The target is an ArnR1-like winged helix-turn-helix domain-containing protein from a Candidatus Aenigmatarchaeota archaeon.

Target sequence: MSRIPKESIYILRKLYTWNRIGNKYINVHYVFRAFPKRLRNKKLFKEWVNELVKLELVLLHKNGECISLNKHKLGEIESLIYS

Starting antibody Fv, with heavy (HC) and light (LC) chains each numbered sequentially: VH: QVQLQESGPGLVKPSETLSLTCTVSGGSIIEFGSSWGWIRQPPGKGLEWIGSISEFGVISYNPSLKSRVTISVDTSKNQFSLKMNSMTAADTAVYYCARRDYLDDDEDSEDPIRAFAYWGQGTLVTVSS VL: QSALTQPPSVSGAPGQRVAISCTGSSANIGAGDPVHWYQQLPRTAPKLLIYGNNKRPSGVPDRFSGSQSGTSASLVITGLQPEDEADYFCQSFDDSGEDYVFGTGTKVTVL

In silico complex, binder last:
């Protein structure tokens, strides 16, 4: 069982709050820019997105330039956001 | 500054496989914010996108070429490569590797604004008996 | 659409204005996918000239400008100079094919 870093949950919370679910995708770099300045690490952010995609919580769109939440995993996503 | 250099054979026989490598210097190919691609140009003609690799490892291909193209990455050598099977005379072209990068305004836009900002010098591949 | 349509050639005298059209469809330019422009001098690699419809990278003179409307885009060169003689290509993303599409290319001739 891999543990999801707290910063990865921030990605889920942002996408959820912005209603970016299913095909309502958004520029992945816009999500990065929304992080607090102290948490903006490009290498870690890439790793966090990759892990969420492997877990099927986040979907990639537009040749990997955009992301959204997987609508079929909303129950799991909500459990992570509100825990 | 990021620099790209294509390498590989300049002559390929019909029906054989083309193998090209792009060596990247001045930056990492796994760096967040960039994607890497192959584009070709037949002599005296226009540009055709072949395929790309995103910073997340998503590989995308031109639908008209997809059945015979493979793009791969060697992170230890900071290289990405193109293989194209079943070459014909119609595949004679200058082959470029390029970096597609976000520019200053992309971070502030909900839609991505990325362009092919860095290009290699190109390598001519001739398909001839 | 597998390619964006451009006129094959345009020409002008030094100091004149030329415009290059780039016609796409509702699946690319008309869907809001940005248009980029590349200048290609003879026997050289393309060079990014305009990105994001109308933005100039550092080092590109302000006599080059771009615009987009509907399913089409335009590159305008004012104060045409001999060194502007080159091929010019537009480029966008096509949502239906999920591929990067280039224009057919325009040769600019300085008379």
């Amino acid at each position: 069982m891999s543990r999801i870093p707290k910063e990865s949950i921030y990605i889920l919370r942002k996408l959820y709050t912005w209603n970016r679910i299913g095909n309502k995708y958004i520029n992945v770099h816009y999500v990065f820019r929304a992080f607090p300045k102290r948490l903006r690490n490009k290498k870690l952010f890439k790793e966090w997105v990759n892990e969420l995609v492997k877990l099927e919580l986040v979907l990639l769109h537009k040749n990997g330039e955009c992301i959204s939440l997987n609508k079929h995993k909303l129950g799991e996503i909500e459990s992570l956001i509100y825990s | 500054q990021v620099q790209l250099q294509e390498s590989g054979p300049g002559l390929v026989k019909p029906s054989e496989t083309l193998s090209l490598t792009c060596t990247v210097s001045g930056g990492s190919i796994i760096e967040f914010g960039s994607s890497w691609g192959w584009i070709r140009q037949p002599p005296g003609k226009g540009l055709e996108w072949i395929g790309s690799i995103s910073e997340f490892g998503v590989i995308s291909y031109n639908p008209s070429l997809k059945s015979r193209v493979t793009i791969s990455v060697d992170t230890s050598k900071n290289q990405f490569s193109l293989k194209m099977n079943s070459m014909t005379a119609a595949d004679t072209a200058v082959y470029y590797c390029a970096r597609r990068d976000y520019l200053d305004d992309d971070e502030d836009s909900e839609d991505p604004i990325r362009a092919f900002a860095y290009w290699g010098q190109g390598t001519l591949v001739t398909v001839s008996s | 659409q597998s390619a964006l349509t451009q006129p094959p050639s345009v020409s002008g005298a030094p100091g004149q204005r030329v415009a290059i059209s780039c016609t796409g469809s509702s699946a690319n330019i008309g869907a809001g996918d940005p248009v980029h422009w590349y200048q290609q001098l003879p026997r050289t690699a393309p060079k990014l000239l305009i990105y994001g419809n109308n933005k100039r990278p550092s080092g590109v003179p302000d006599r080059f400008s771009g615009s987009q409307s509907g399913t089409s885009a335009s590159l305008v060169i004012t104060g045409l100079q001999p060194e502007d003689e080159a091929d010019y290509f537009c480029q966008s993303f096509d949502d239906s094919g999920e591929d990067y599409v280039f224009g057919t290319g325009t040769k600019v001739t300085v008379l």

All structures and binding effects described here are computed, not measured.

The design bearing LC F93N is predicted to fall far short of the starting antibody, which remains the working design. In CDR-L3, the phenylalanine lies against target loop residues K62 and N63. With asparagine, no reliable binding pose emerges, suggesting that a small amide cannot replace the ring's broad packing surface.

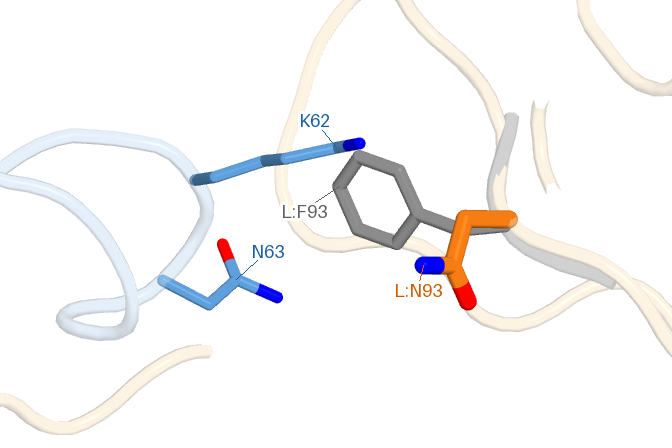
LC F93N is overlaid on the earlier pose beside target K62 and N63, with the old side chain gray, the new one orange and target residues blue. These views use one predicted model apiece and draw its polar contacts as dashes; the description keeps to bonds found in a majority of the models.

The HC E110P variant is predicted to bind much like the working design and is not kept. Either side chain at this CDR-H3 position only grazes target Y30. A new backbone hydrogen bond from HC D106 to target R33 brings no evident benefit.

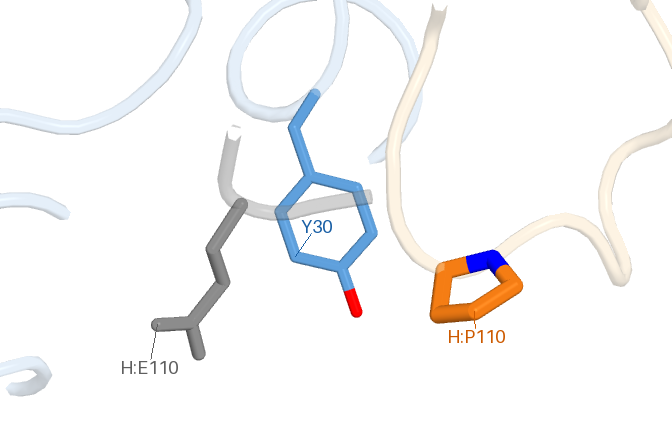
HC E110P is shown near target Y30, with the old binder overlaid on the new pose.

With HC R100H and HC D108F, both in CDR-H3, predicted binding diminishes. The arginine forms a salt bridge with target E65, whereas the aspartate only brushes target R33. The mutant cannot be placed with confidence and is discarded. Losing the salt bridge is a plausible cause, but the two mutations are not separated here.

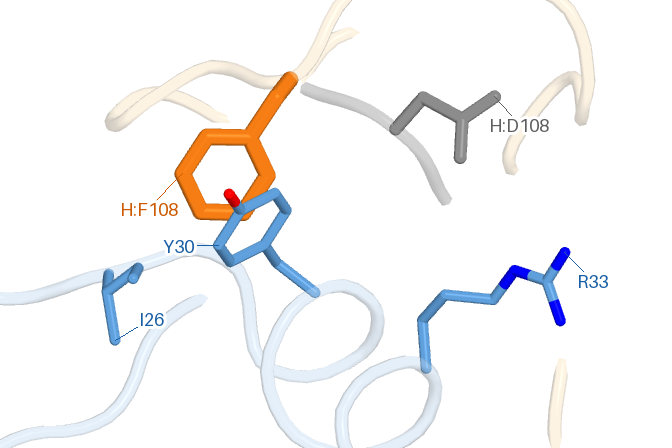
HC D108F is overlaid on the earlier pose near target I26, Y30 and R33.

After HC D106N, the antibody is expected to bind as before, and the working design stands. Neither the acid nor the amide keeps a steady target contact from this CDR-H3 position, which may be why the charge matters little.

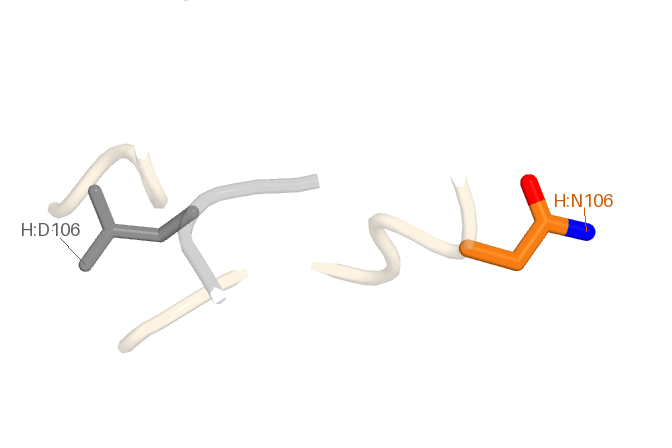
HC D106N is shown with the old binder overlaid on the new pose and no target residue nearby.

HC F56T greatly worsens predicted affinity and is rejected. The CDR-H2 phenylalanine rests on target V28, K46, V49 and L60, a largely hydrophobic patch. Threonine yields no dependable pose, probably because it is too short and polar to cover that surface.

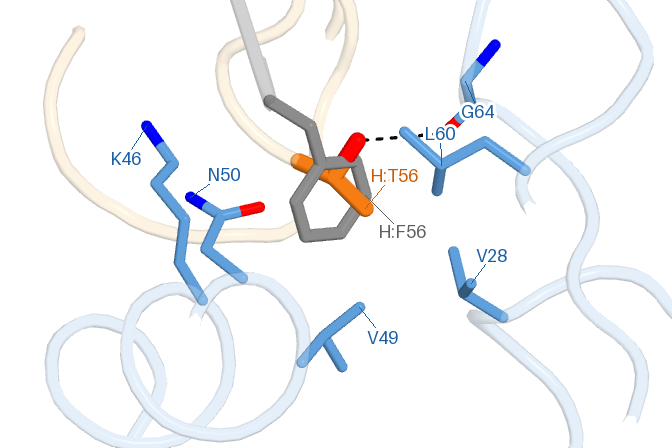
HC F56T is shown with target V28, K46, V49, N50, L60 and G64.

In the modelled complex, HC P112S is roughly affinity-neutral and is not retained. The CDR-H3 proline sits against target N27. Serine preserves that contact, adds a backbone hydrogen bond to it and reaches target H29, yet these additions bring no clear gain.

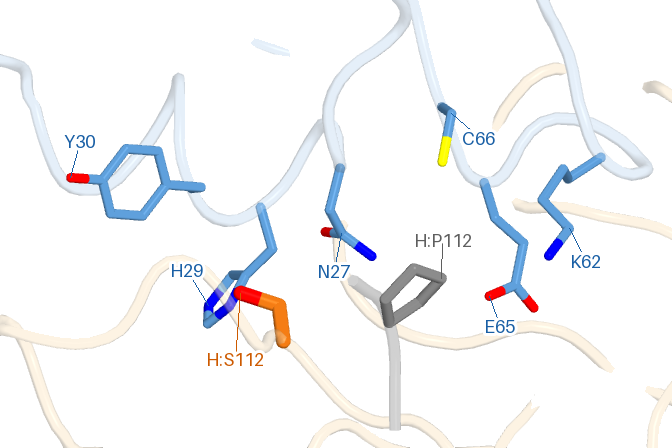
HC P112S is shown with target N27, H29, Y30, K62, E65 and C66.

The antibody bearing HC S60Y is predicted to outperform the working design and replaces it. The CDR-H2 serine touches and hydrogen-bonds to target N63. Tyrosine gives up that bond but covers both N63 and G64 and bonds to the G64 backbone, so its reach appears to suit this target loop. Elsewhere, HC F56 gains contact with target N50, and HC E107 with target R33.

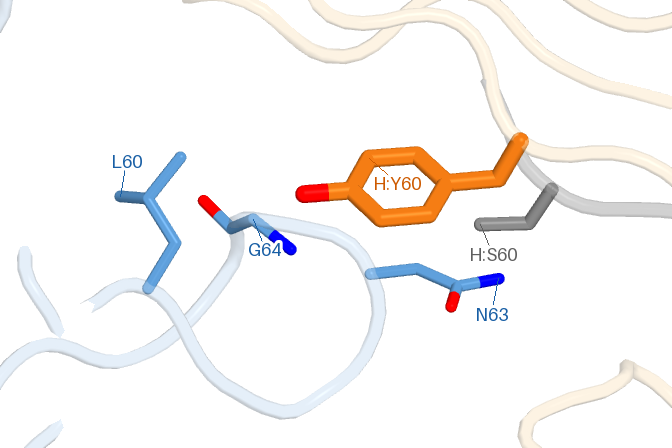
HC S60Y is shown with target L60, N63 and G64.

The HC R100N variant is a weaker predicted binder than the working design and is dropped. The salt bridge to target E65 dwindles to a glancing contact, while HC P112 replaces HC E107 against target R33. A short, neutral amide seems a poor substitute for a long, positive side chain here.

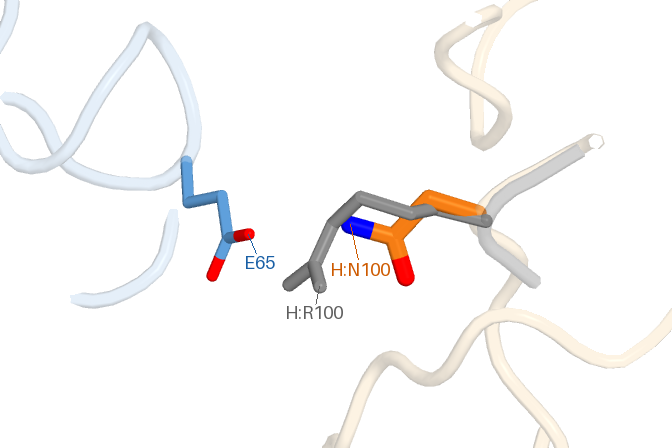
HC R100N is shown with target E65.

With LC F93A, predicted binding falls sharply, so phenylalanine stays. Alanine removes the ring that meets target K62 and N63, and no convincing pose remains. Since asparagine fares similarly, lost packing is a likelier explanation than added polarity.

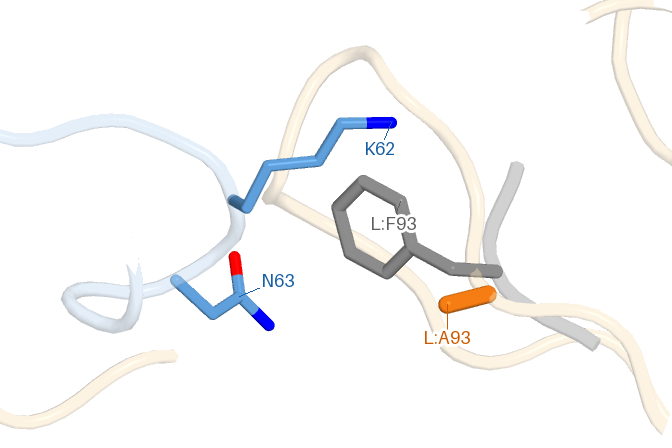
LC F93A is overlaid on the earlier pose beside target K62 and N63.

After LC Y100R, the antibody is expected to bind more loosely, and the mutation is set aside. In CDR-L3, a hydrogen bond to target E65 becomes a salt bridge, and LC G97 and E98 gain hydrogen bonds to target K62. However, HC F32, E107 and E110 lose their packing against target F32, R33 and Y30, respectively. These losses may outweigh the new charge pair.

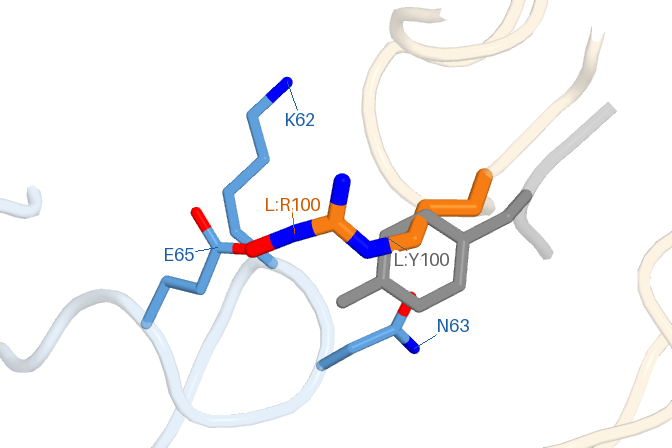
LC Y100R is shown with target K62, N63 and E65.

HC F32Y improves predicted affinity and joins HC S60Y in the working design. The CDR-H1 ring already contacts target helix residues F32, K42 and F45. Tyrosine keeps these, adds target V28 and H29, and hydrogen-bonds to H29, apparently supplying a polar anchor without sacrificing aromatic packing. CDR-H3 contacts also shift: HC D111 bonds to target Y30, and HC P112 bonds through its backbone to target N27 and meets Y30, while HC E107 and E110 lose packing.

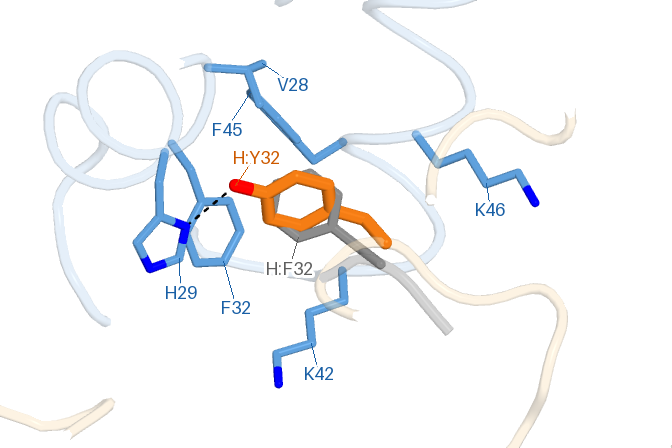
HC F32Y is shown with target V28, H29, F32, K42, F45 and K46.

In the modelled complex, HC D108E with HC P112S reduces affinity, and neither is kept. In the working design, HC D108 now forms salt bridges with target R33 and R40, but glutamate holds no steady contact despite its equal charge. Serine keeps the backbone bond to target N27 but packs only against H29, losing proline's fit to N27, Y30 and R33. HC D111 also loses its bond to target Y30. Serine is neutral in the starting antibody, but either mutation could be responsible here.

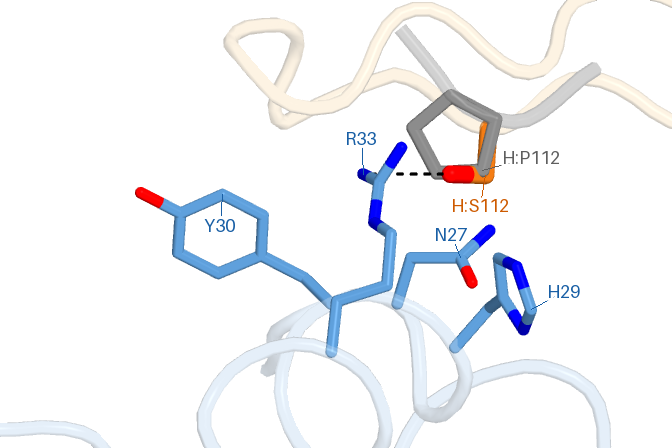
HC P112S is shown with target N27, H29, Y30 and R33.

The antibody bearing HC Y32M and HC R114E is predicted to underperform the working design by a wide margin and is rejected. Methionine still lies against the target helices but loses target V28, F32 and the hydrogen bond to H29. In CDR-H3, glutamate replaces a salt bridge to target E65 with a close pair of negative charges. Hydrogen bonds from HC Y102 and P112 to target N27 also vanish. Poorer fit and repulsion may both contribute.

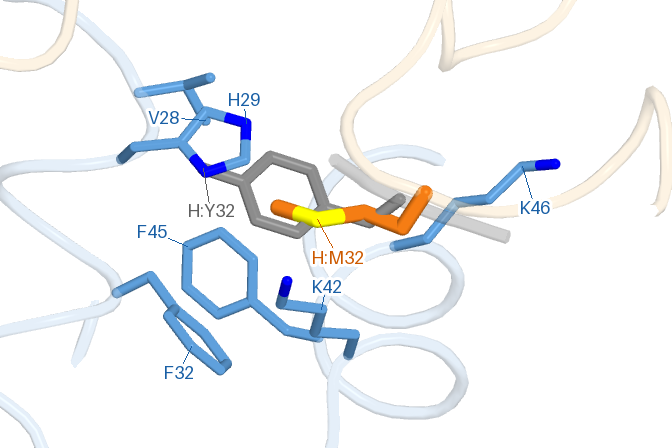
HC Y32M is shown with target V28, H29, F32, K42, F45 and K46.

The variant with HC Y102G and HC P112I is a weaker predicted binder and is not adopted. Glycine loses the CDR-H3 tyrosine's hydrogen bond to target N27 and most of its contact with H29. Isoleucine retains much of proline's packing but loses target R33 and the backbone bond to N27. HC L103 gains contact with target H29 and F32, apparently too little to compensate.

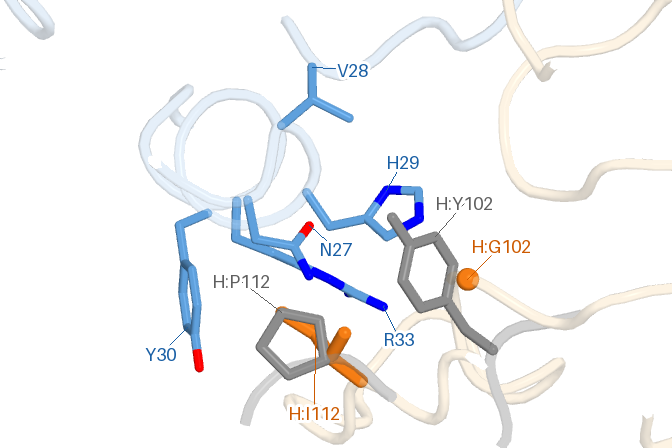
HC P112I and HC Y102G are shown with target N27, V28, H29, Y30 and R33.

HC E55Y worsens predicted affinity and is discarded. The CDR-H2 glutamate only skims target V28, K46, G64 and E65. Tyrosine presses against target F45 and K46 and bonds to the backbones of K42 and K46. Meanwhile, HC I30 loses its backbone bond to target K46, and HC Y32 loses target V28 and its bond to H29. The added ring may gain its contacts at the expense of CDR-H1.

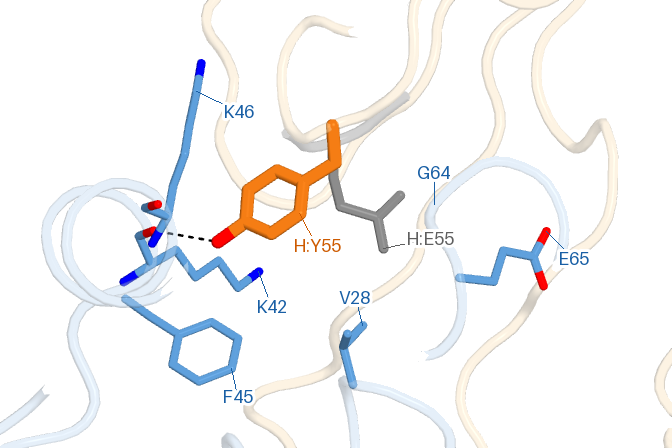
HC E55Y is shown with target V28, K42, F45, K46, G64 and E65.

In the modelled complex, HC W36S is about neutral for affinity, leaving the working design unchanged. Neither residue at this CDR-H1 position steadily contacts the target. Hydrogen bonds from HC I30 to target K46 and from LC Y100 to target E65 disappear without evident cost, which the contacts do not explain.

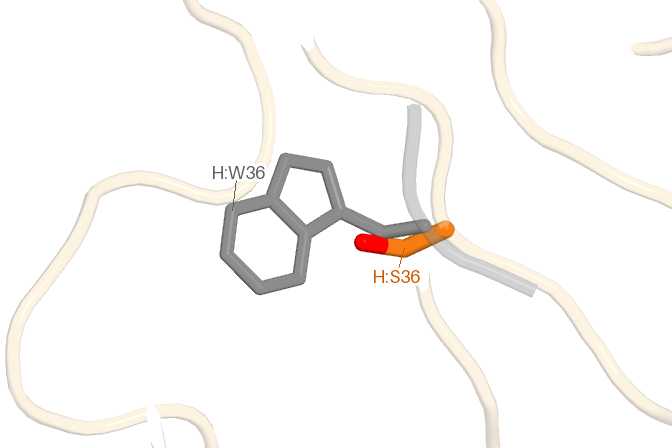
HC W36S is shown with no target residue close enough to draw.

The antibody bearing HC E55Q and HC R114M is predicted to far outperform the working design, and both mutations are kept. Glutamine turns glutamate's marginal contacts into a hydrogen bond to the target G64 backbone. Methionine still lies against target E65, without arginine's salt bridge. Elsewhere, HC Y60 loses its packing against target G64, and HC Y102 its bond to target N27. Removing a negative charge near target E65 may help, but neither mutation can be credited alone, and the contacts do not explain so large a gain.

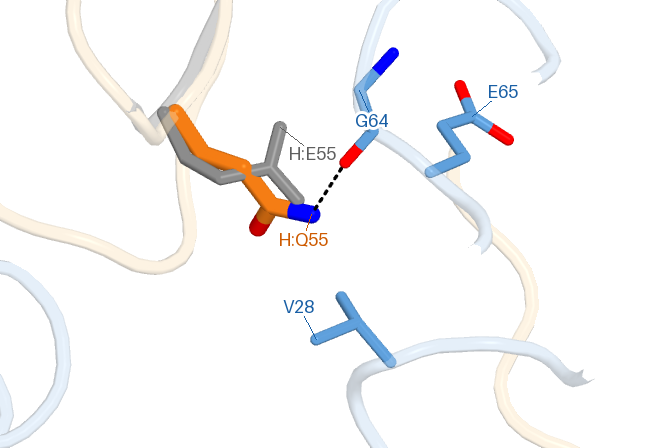
HC E55Q is shown with target V28, G64 and E65.

The best design overall carries HC F32Y, E55Q, S60Y and R114M and is predicted to bind far better than the starting antibody.

Final sequence: VH: QVQLQESGPGLVKPSETLSLTCTVSGGSIIEYGSSWGWIRQPPGKGLEWIGSISQFGVIYYNPSLKSRVTISVDTSKNQFSLKMNSMTAADTAVYYCARRDYLDDDEDSEDPIMAFAYWGQGTLVTVSS VL: QSALTQPPSVSGAPGQRVAISCTGSSANIGAGDPVHWYQQLPRTAPKLLIYGNNKRPSGVPDRFSGSQSGTSASLVITGLQPEDEADYFCQSFDDSGEDYVFGTGTKVTVL

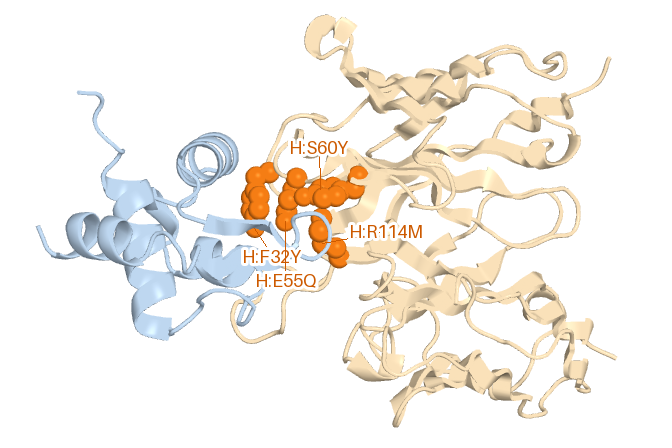
The final complex is shown with the target pale blue, the antibody pale orange and the mutated side chains as orange spheres.

Against this target, the predictions favor an interface built on aromatic side chains. HC F56 covers the hydrophobic patch around target V28, V49 and L60, and LC F93 lies against target K62 and N63. Tyrosine is preferred at HC 32, where it packs against the helices and bonds to target H29, and at HC 60, beside target N63.

Around target E65, the favored arrangement is arginine at HC 100 for a salt bridge, tyrosine at LC 100 for a hydrogen bond, and the neutral combination of HC Q55 and M114. Paired mutations give more tentative support for keeping HC Y102, D108 and P112. The predictions discourage shrinking the aromatic anchors, placing a bulky ring at HC 55 or arginine at LC 100, and probably putting an acid at HC 114. Added contacts alone do not ensure better predicted binding, especially when they displace existing ones.